Q: The target is hydrogenase 2 maturation protease from Corynebacterium: MQVTVLGIGNQIMSDDGVGLSILDALAQRPRAGVQFIHGGTAGMENLPAIEDAKDLLVLDALAGPGAPGQVHTIEGDQIPRLLQQQLSPHQVGLLDLLSAARLLGKEPERVAVVGIVAHSTELHIGLSKCVEESLGEACLQAEAVLQRWGV

The starting design is a 93-residue minibinder: SSGFTDEEIKRIAAKIVEKIAKLFEKLAERIRKASDEEDMLDAMEELFEAFEDEMRKNMKGMSEKERRQLVKATMPQFKELWLALLEVMRENQ

Predicted complex (target, then binder):
């Protein structure tokens, strides 16, 4: 079991690709004991990666709260209950994947989400300016989570 | 008893989804009447809890392979239902 960083999103749908951009930026600095996984839009095909994780960090676009470009870190037991408003309507659906893992007895011990509130999810390759400018902050928050998990 | 066939698992999956879809309708109405966010979040949690409870009831006697088949057969439609409920919640804000 290991620390897994899973990027989710669709790079041809504007800011819906930001989770993958954060992932790519974090992966420039590899860490022992951390696996970086490009989850894309694979849906339930990501379930094995979740099952194999001791600690799971998910990187994704968010629908809110707050302004486009705002960065959030969401951890622990709050994810299933309080974060439905923050998940992108076009994403793979972290909550159903966590439910599936739980039903199979393979839920990670710790789960966190770091994400950026999307500005646009129209068909377009590339991030909006405000979202792109927040990549650095998202990486800092993701790194803080990893540090708290001892990696 | 013997294992479950693919057709039996599909039939069980359909029954689970039908039951959860009926609950979805009740919860959507509760959200539309809700006056605070905590009541809406309670409805979302109830949908997940009911789904997981119904899944566990139907997983009795299944092998790990059969449980995985049931999960894969139910999750796409369950995802549609919880995303639809989430949309009701967002519209009620």
């Amino acid at each position: 079991m290991q620390v897994t960083v899973l990027g989710i999103g669709n790079q041809i749908m504007s800011d819906d690709g930001v989770g993958l951009s954060i992932l790519d930026a974090l992966a420039q600095r590899p860490r022992a004991g951390v696996q970086f996984i490009h989850g894309g839009t694979a849906g339930m095909e990501n379930l094995p990666a979740i099952e194999d994780a001791k600690d799971l960090l998910v990187l994704d676009a968010l629908a809110g709260p707050g302004a486009p470009g705002q960065v959030h870190t969401i951890e622990g037991d709050q994810i299933p209950r309080l974060l439905q408003q923050q998940l992108s309507p076009h994403q793979v659906g972290l909550l159903d994947l966590l439910s599936a893992a739980r039903l199979l007895g393979k839920e990670p011990e710790r789960v966190a989400v770091v994400g950026i509130v999307a500005h646009s999810t129209e068909l377009h390759i590339g991030l909006s300016k405000c979202v792109e400018e927040s990549l650095g902050e998202a990486c800092l928050q993701a790194e803080a989570v990893l540090q708290r998990w001892g990696v | 008893s013997s294992g479950f066939t693919d057709e039996e698992i599909k039939r069980i999956a359909a029954k689970i989804v039908e039951k959860i879809a009926k609950l979805f309708e009740k919860l959507a109405e509760r959200i539309r009447k809700a006056s605070d966010e905590e009541d809406m979040l309670d409805a979302m949690e109830e949908l997940f809890e009911a789904f997981e409870d119904e899944m566990r009831k139907n997983m009795k006697g299944m092998s790990e392979k059969e449980r995985r088949q049931l999960v894969k057969a139910t999750m796409p439609q369950f995802k549609e239902l919880w995303l639809a409920l989430l949309e009701v919640m967002r519209e009620n804000q």

How does it sit on the target?

A: All structures and binding outcomes here come from computation, not measurement. The binder presents its second and third helices. On helix 2, Glu38, Asp42 and Glu45 form salt bridges with target Arg81, Phe48 rests against target Leu95 and Ser99, and Glu52 pairs with target Arg102. On helix 3, Arg68 pairs with target Glu51, while Met75, Lys79 and Trp82 gather around target Asp96. That helix ends beside a target loop containing Gln84 and Gln85.

Q: The first round puts phenylalanine in place of the binder's Glu37, leucine in place of Ala43, aspartate in place of Glu45 and lysine in place of Arg90. What happens?

A: Predicted binding is reduced, so the starting design remains the baseline, the best so far. Phe37 gives up a hydrogen bond to target Gln85. Asp45 still pairs with target Arg81, Lys90 still bonds to the backbone of target Leu87, and Leu43 makes no lasting contact. No single substitution can be blamed.

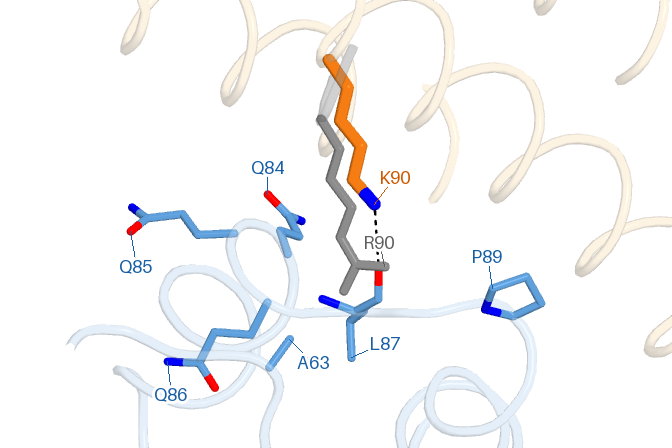
Lysine (orange) in place of Arg90 (gray), with target residues including Gln85 and Leu87 in blue. Throughout, dashed lines are the polar contacts of just the one model drawn; some don't hold up in repeat predictions, and the text doesn't count them.

Q: What about leucine in place of Glu37, histidine in place of Arg68, leucine in place of Met75 and histidine in place of Met89?

A: That design scores far below the baseline. His68 has a hydrogen bond to target Glu51 where arginine had a salt bridge. Leu75 loses target Ala100, and positions 37 and 89 largely let go of target Gln85. These scattered losses may add up.

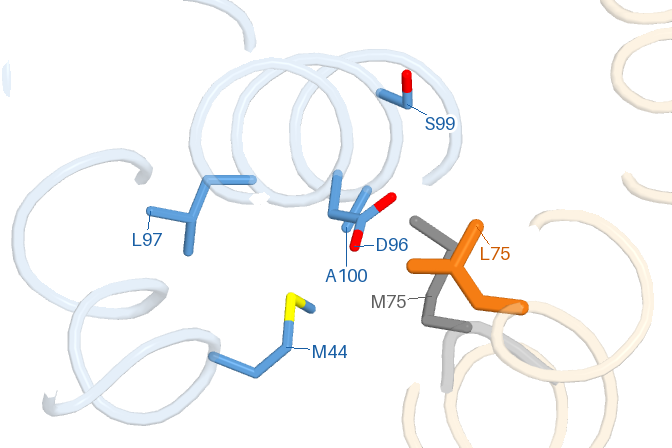
Leucine in place of Met75, with target Met44, Asp96 and Ala100.

Q: And arginine in place of Lys15, isoleucine in place of Met75, alanine in place of Trp82 and arginine in place of Leu86?

A: Predicted binding is essentially unchanged, and the baseline stays. Ala82 loses most of tryptophan's packing against target Gly93, Leu95 and Asp96, but Arg86 bonds to the backbone of target Gln84 and Leu87, perhaps compensating. Ile75 keeps methionine's partners, and Arg15 lies off the interface.

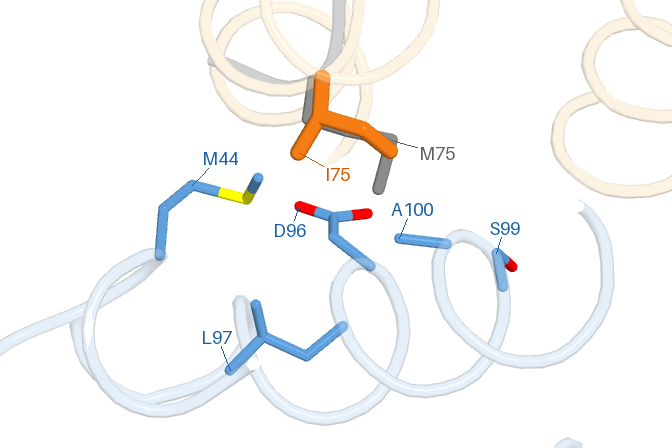
Isoleucine in place of Met75, with target Met44, Asp96 and Ala100.

Q: Next come phenylalanine in place of Glu37, arginine in place of Phe48, histidine in place of Lys79 and valine in place of Leu83. How do they fare?

A: This design is predicted to bind more tightly and becomes the baseline. Where Phe48 only packed, Arg48 forms a salt bridge with target Asp96 and hydrogen bonds to target Ser99 and the backbone of target Leu95. Lys79 leaned against target Asp96; His79 hydrogen-bonds to it and to the target backbone at Ser88 and Gln91. Phe37 and Val83 make little or no contact. Satisfying the polar groups around target Asp96 probably explains the gain, though no substitution is isolated.

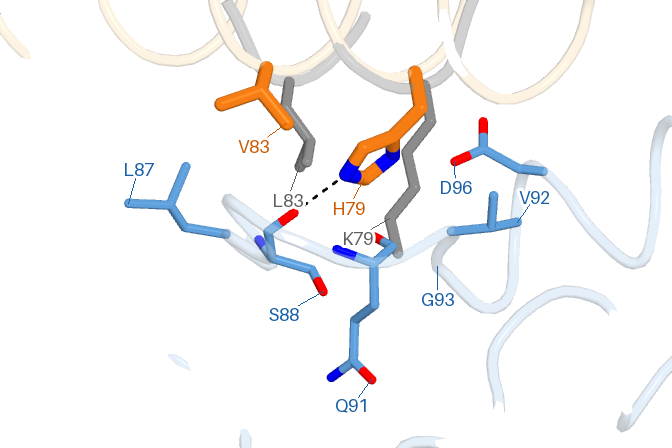
Histidine in place of Lys79 and valine in place of Leu83, with target Ser88, Gln91, Val92 and Asp96.

Q: What does isoleucine in place of Leu41 do?

A: It scores level with the baseline and is not kept. Both side chains lie against target Arg81 and Gln84, so the branching seems to matter little.

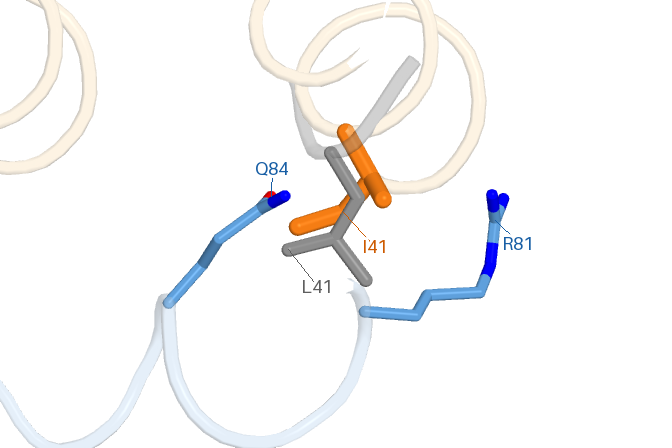
Isoleucine in place of Leu41, with target Arg81 and Gln84.

Q: How about tyrosine in place of Leu41, glutamine in place of Glu45, proline in place of Val83 and glutamate in place of Arg90?

A: The combination is computed to be unfavorable. Target Arg81 loses its salt bridges to binder positions 42 and 45, Tyr41 no longer reaches target Gln84, and Glu90 leaves target Gln85. Weaker charge pairing is a plausible cause, and proline may also strain helix 3.

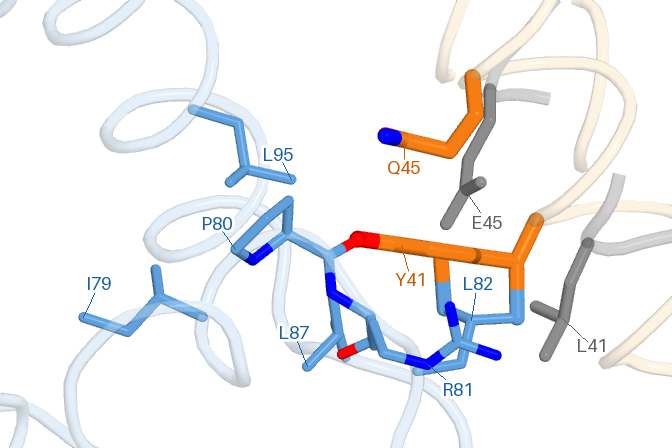
Tyrosine in place of Leu41 and glutamine in place of Glu45, with the old binder overlaid on the new pose near target Pro80 and Arg81.

Q: And glutamine in place of Phe37, asparagine in place of Glu52, tyrosine in place of Glu64 and isoleucine in place of Met75?

A: By the model, this design is less likely to bind. The shorter, neutral Asn52 loses the salt bridge to target Arg102 and the hydrogen bond to target Ser99. That may outweigh Tyr64's new hydrogen bond to target Glu51 and its packing against target Leu104 and Lys106. Ile75 keeps the same partners, and Gln37 has none.

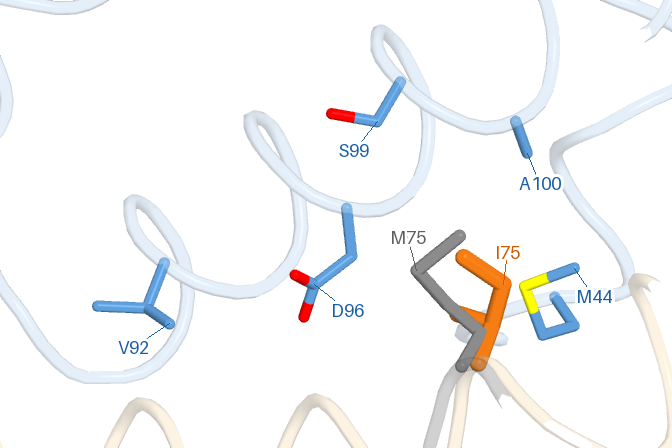
Isoleucine in place of Met75, with target Met44, Val92, Asp96 and Ala100.

Q: What follows from tryptophan in place of Arg48, leucine in place of Glu52, leucine in place of Arg68 and isoleucine in place of Met75?

A: Predicted binding is reduced. The salt bridges to target Asp96, Arg102 and Glu51 all disappear. Trp48 fits against target Pro80, Leu95 and Arg102, and Leu52 against target Leu103, but hydrophobic contact apparently cannot replace those charge pairs. Ile75 shifts from target Ala100 to Ser99.

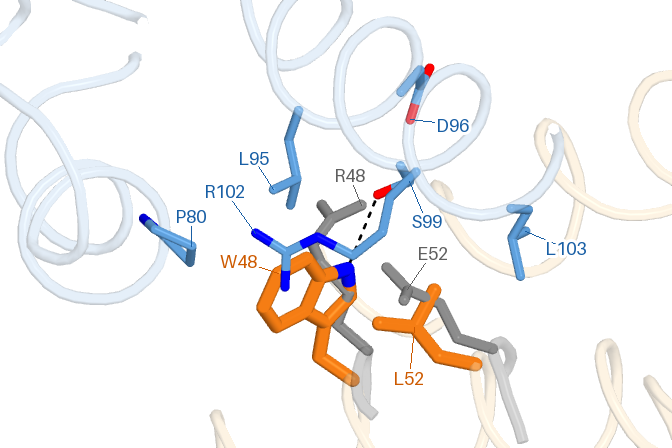
Tryptophan in place of Arg48 and leucine in place of Glu52, with target Leu95, Asp96, Ser99 and Arg102.

Q: What about methionine in place of Glu38, alanine in place of Leu41, arginine in place of Lys72 and aspartate in place of Glu87?

A: Predicted binding holds steady, and none is carried forward. Met38 trades a salt bridge with target Arg81 for packing, while Ala41 only grazes target Arg81 and Gln84. Positions 72 and 87 have no stable contact either way. This part of helix 2 seems tolerant, perhaps because Asp42 and Glu45 still supply negative charge.

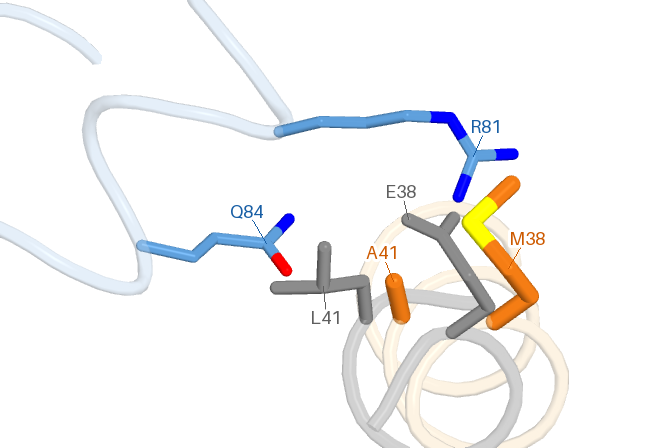
Alanine in place of Leu41 and methionine in place of Glu38, with target Arg81 and Gln84.

Q: And leucine in place of Arg48, tryptophan in place of Arg68, tyrosine in place of Val83 and leucine in place of Glu87?

A: The design is predicted to bind more weakly. Leu48 loses the polar bonds to target Leu95, Asp96 and Ser99, and Trp68 loses the salt bridge to target Glu51. New packing, of Trp68 against target Met44 and Tyr83 against target Val92, seems too little to compensate. Binder Leu87 stays clear of the target.

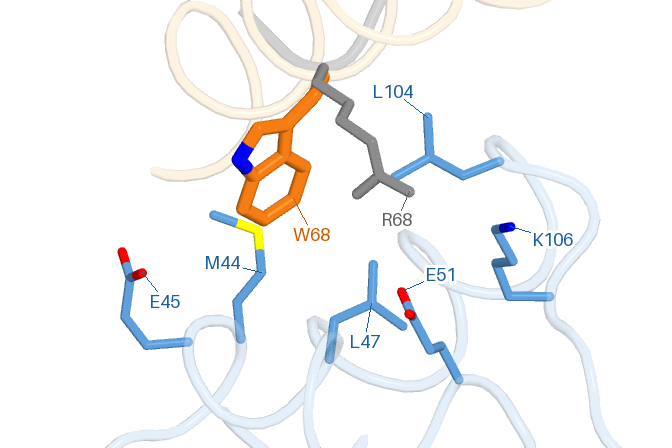
Tryptophan in place of Arg68, with target Met44, Glu51 and Leu104.

Q: Another round has glutamine in place of Lys10, aspartate in place of Glu25, isoleucine in place of Met75 and methionine in place of Leu86. The result?

A: It scores above the baseline and replaces it. The contacts do not explain why. Gln10 and Asp25 are on helix 1, off the interface. Ile75 meets target Met44, Asp96 and Ala100 as methionine did, and Met86 only brushes target Gln84, where leucine lay against target Gln84 and Leu87.

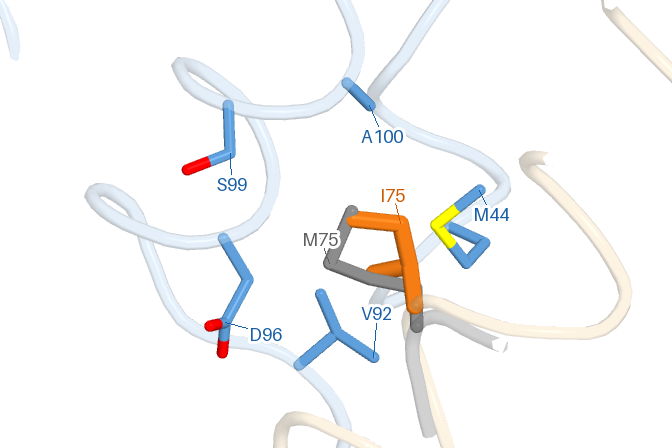
Isoleucine in place of Met75, with target Met44, Asp96, Ser99 and Ala100.

Q: What of isoleucine in place of Arg48, leucine in place of Glu52, serine in place of Arg56 and phenylalanine in place of His79?

A: Predicted binding is sharply reduced. Ile48 and Leu52 lose the salt bridges to target Asp96 and Arg102 and the hydrogen bonds to target Ser99. Ser56 falls short of target Leu103. Phe79 lies against target Val92, Leu95, Asp96 and Ser99 but cannot make histidine's hydrogen bonds. Stripping this central polar network probably accounts for the large drop.

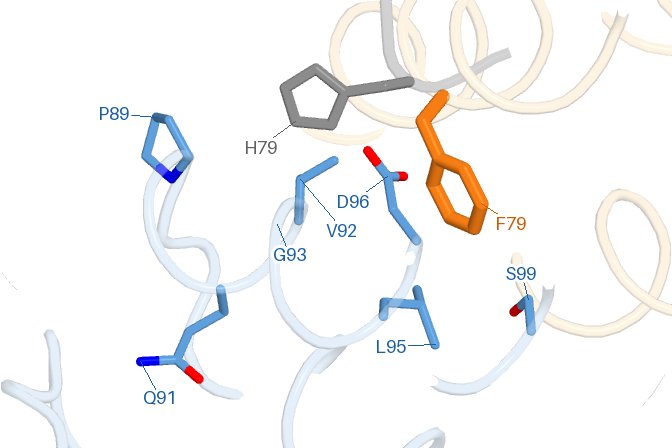
Phenylalanine in place of His79, with target Gln91, Val92, Leu95 and Asp96.

Q: And isoleucine in place of Glu45, by itself?

A: It is computed to be about neutral, so Glu45 stays. Isoleucine still touches target Arg81 without the salt bridge, suggesting that this charge pair is dispensable while neighboring acids remain.

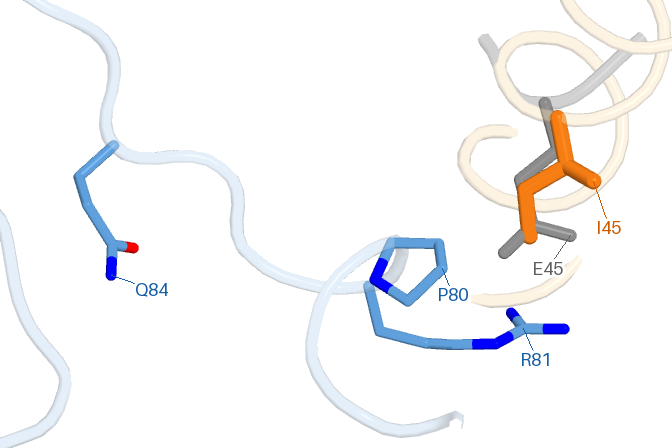
Isoleucine in place of Glu45, with target Pro80, Arg81 and Gln84.

Q: How does lysine in place of Phe24 fare?

A: Predicted binding is improved, making this the baseline. Neither side chain, on helix 1, has a lasting contact with the target. Elsewhere, Glu38 gains a backbone hydrogen bond with target Arg81, binder Met44 meets target Gln84, and His79 bonds to the backbone of target Pro89. Meanwhile Phe37 loses target Gln85, and Arg90 its bond to target Leu87. The effect looks indirect, possibly a shift in how the helices settle.

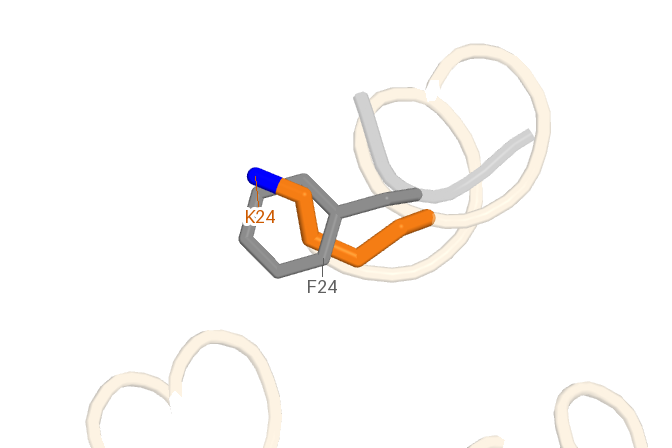
Lysine in place of Phe24, with no target residue near enough to show.

Q: What about tyrosine in place of His79?

A: That substitution is computed to be unfavorable. Tyrosine touches more of the target loop and bonds to its backbone at Ser88, Pro89 and Gln91, but lacks histidine's hydrogen bond to target Asp96. Binder Trp82 also loses its hydrogen bond to target Gln84. The bond to target Asp96 may matter more than added surface, or the larger ring may displace its neighbors.

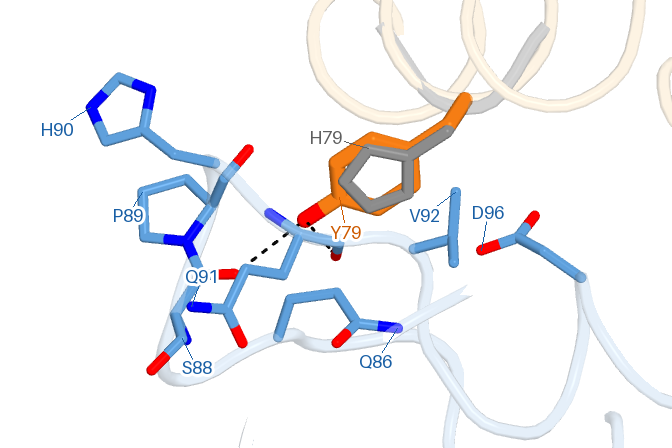
Tyrosine in place of His79, with target Ser88, Pro89, Gln91 and Asp96.

Q: And lysine in place of Arg90, this time alone?

A: Predicted binding is about the same, and arginine stays. Lysine rests against target Gln85 without arginine's hydrogen bonds to that residue and the backbone of target Gln86. Those peripheral bonds appear to contribute little.

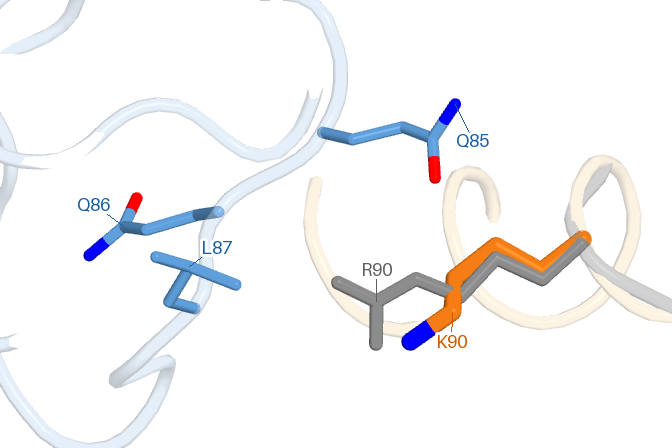
Lysine in place of Arg90, with target Gln85, Gln86 and Leu87.

Q: What does phenylalanine in place of Lys72 do?

A: It scores alongside the baseline and is not adopted. Lysine only skims target Met44, whereas the ring settles against target Met44 and Leu47. The extra hydrophobic contact brings no clear predicted gain.

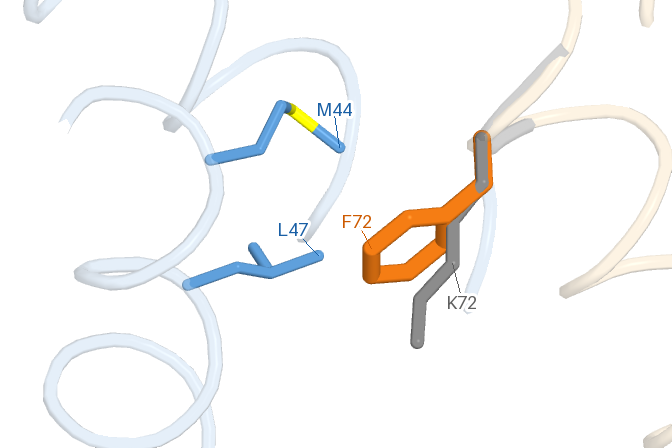
Phenylalanine in place of Lys72, with target Met44 and Leu47.

Q: Which design comes out best overall?

A: The baseline from the round that introduces Lys24: SSGFTDEEIQRIAAKIVEKIAKLKDKLAERIRKASDFEDMLDAMEELREAFEDEMRKNMKGMSEKERRQLVKATIPQFHELWVALMEVMRENQ

It differs from the start by Gln10, Lys24, Asp25, Phe37, Arg48, Ile75, His79, Val83 and Met86. It scores far above the starting design, and its interface is predicted with confidence.

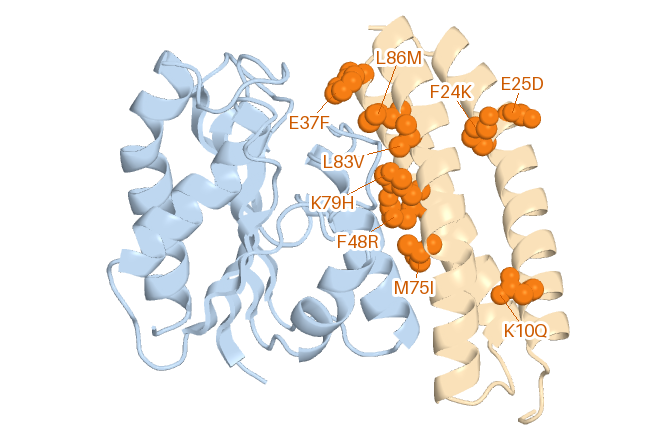
The final complex, with the target pale blue, the binder pale orange and side chains that differ from the start as orange spheres.

Q: So what does this target want from a binder?

A: The predictions favor a polar center: a long, positive side chain at binder position 48 for target Asp96 and Ser99, glutamate at 52 for target Ser99 and Arg102, and histidine at 79 linking target Asp96 to the nearby loop backbone. They also favor Arg68 opposite target Glu51, and acids among positions 38, 42 and 45 around target Arg81, although the charge at either 38 or 45 seems expendable.

Around these, the favored design has hydrophobic Met55, Met59, Val71 and Ile75 covering target Leu103, Leu104, Ala100 and Met44, while Trp82, Met86 and Met89 line the target's glutamine-rich loop. Positions away from the interface deserve attention too, as Lys24 shows.

The predictions argue against trading the charges at 48, 52 and 68 for hydrophobic side chains, or losing several salt bridges to target Arg81 together, though that evidence comes from combined substitutions. Tyrosine at 79 is disfavored on its own. In these models, matching charges and hydrogen bonds appears to count for more than enlarging the contact surface.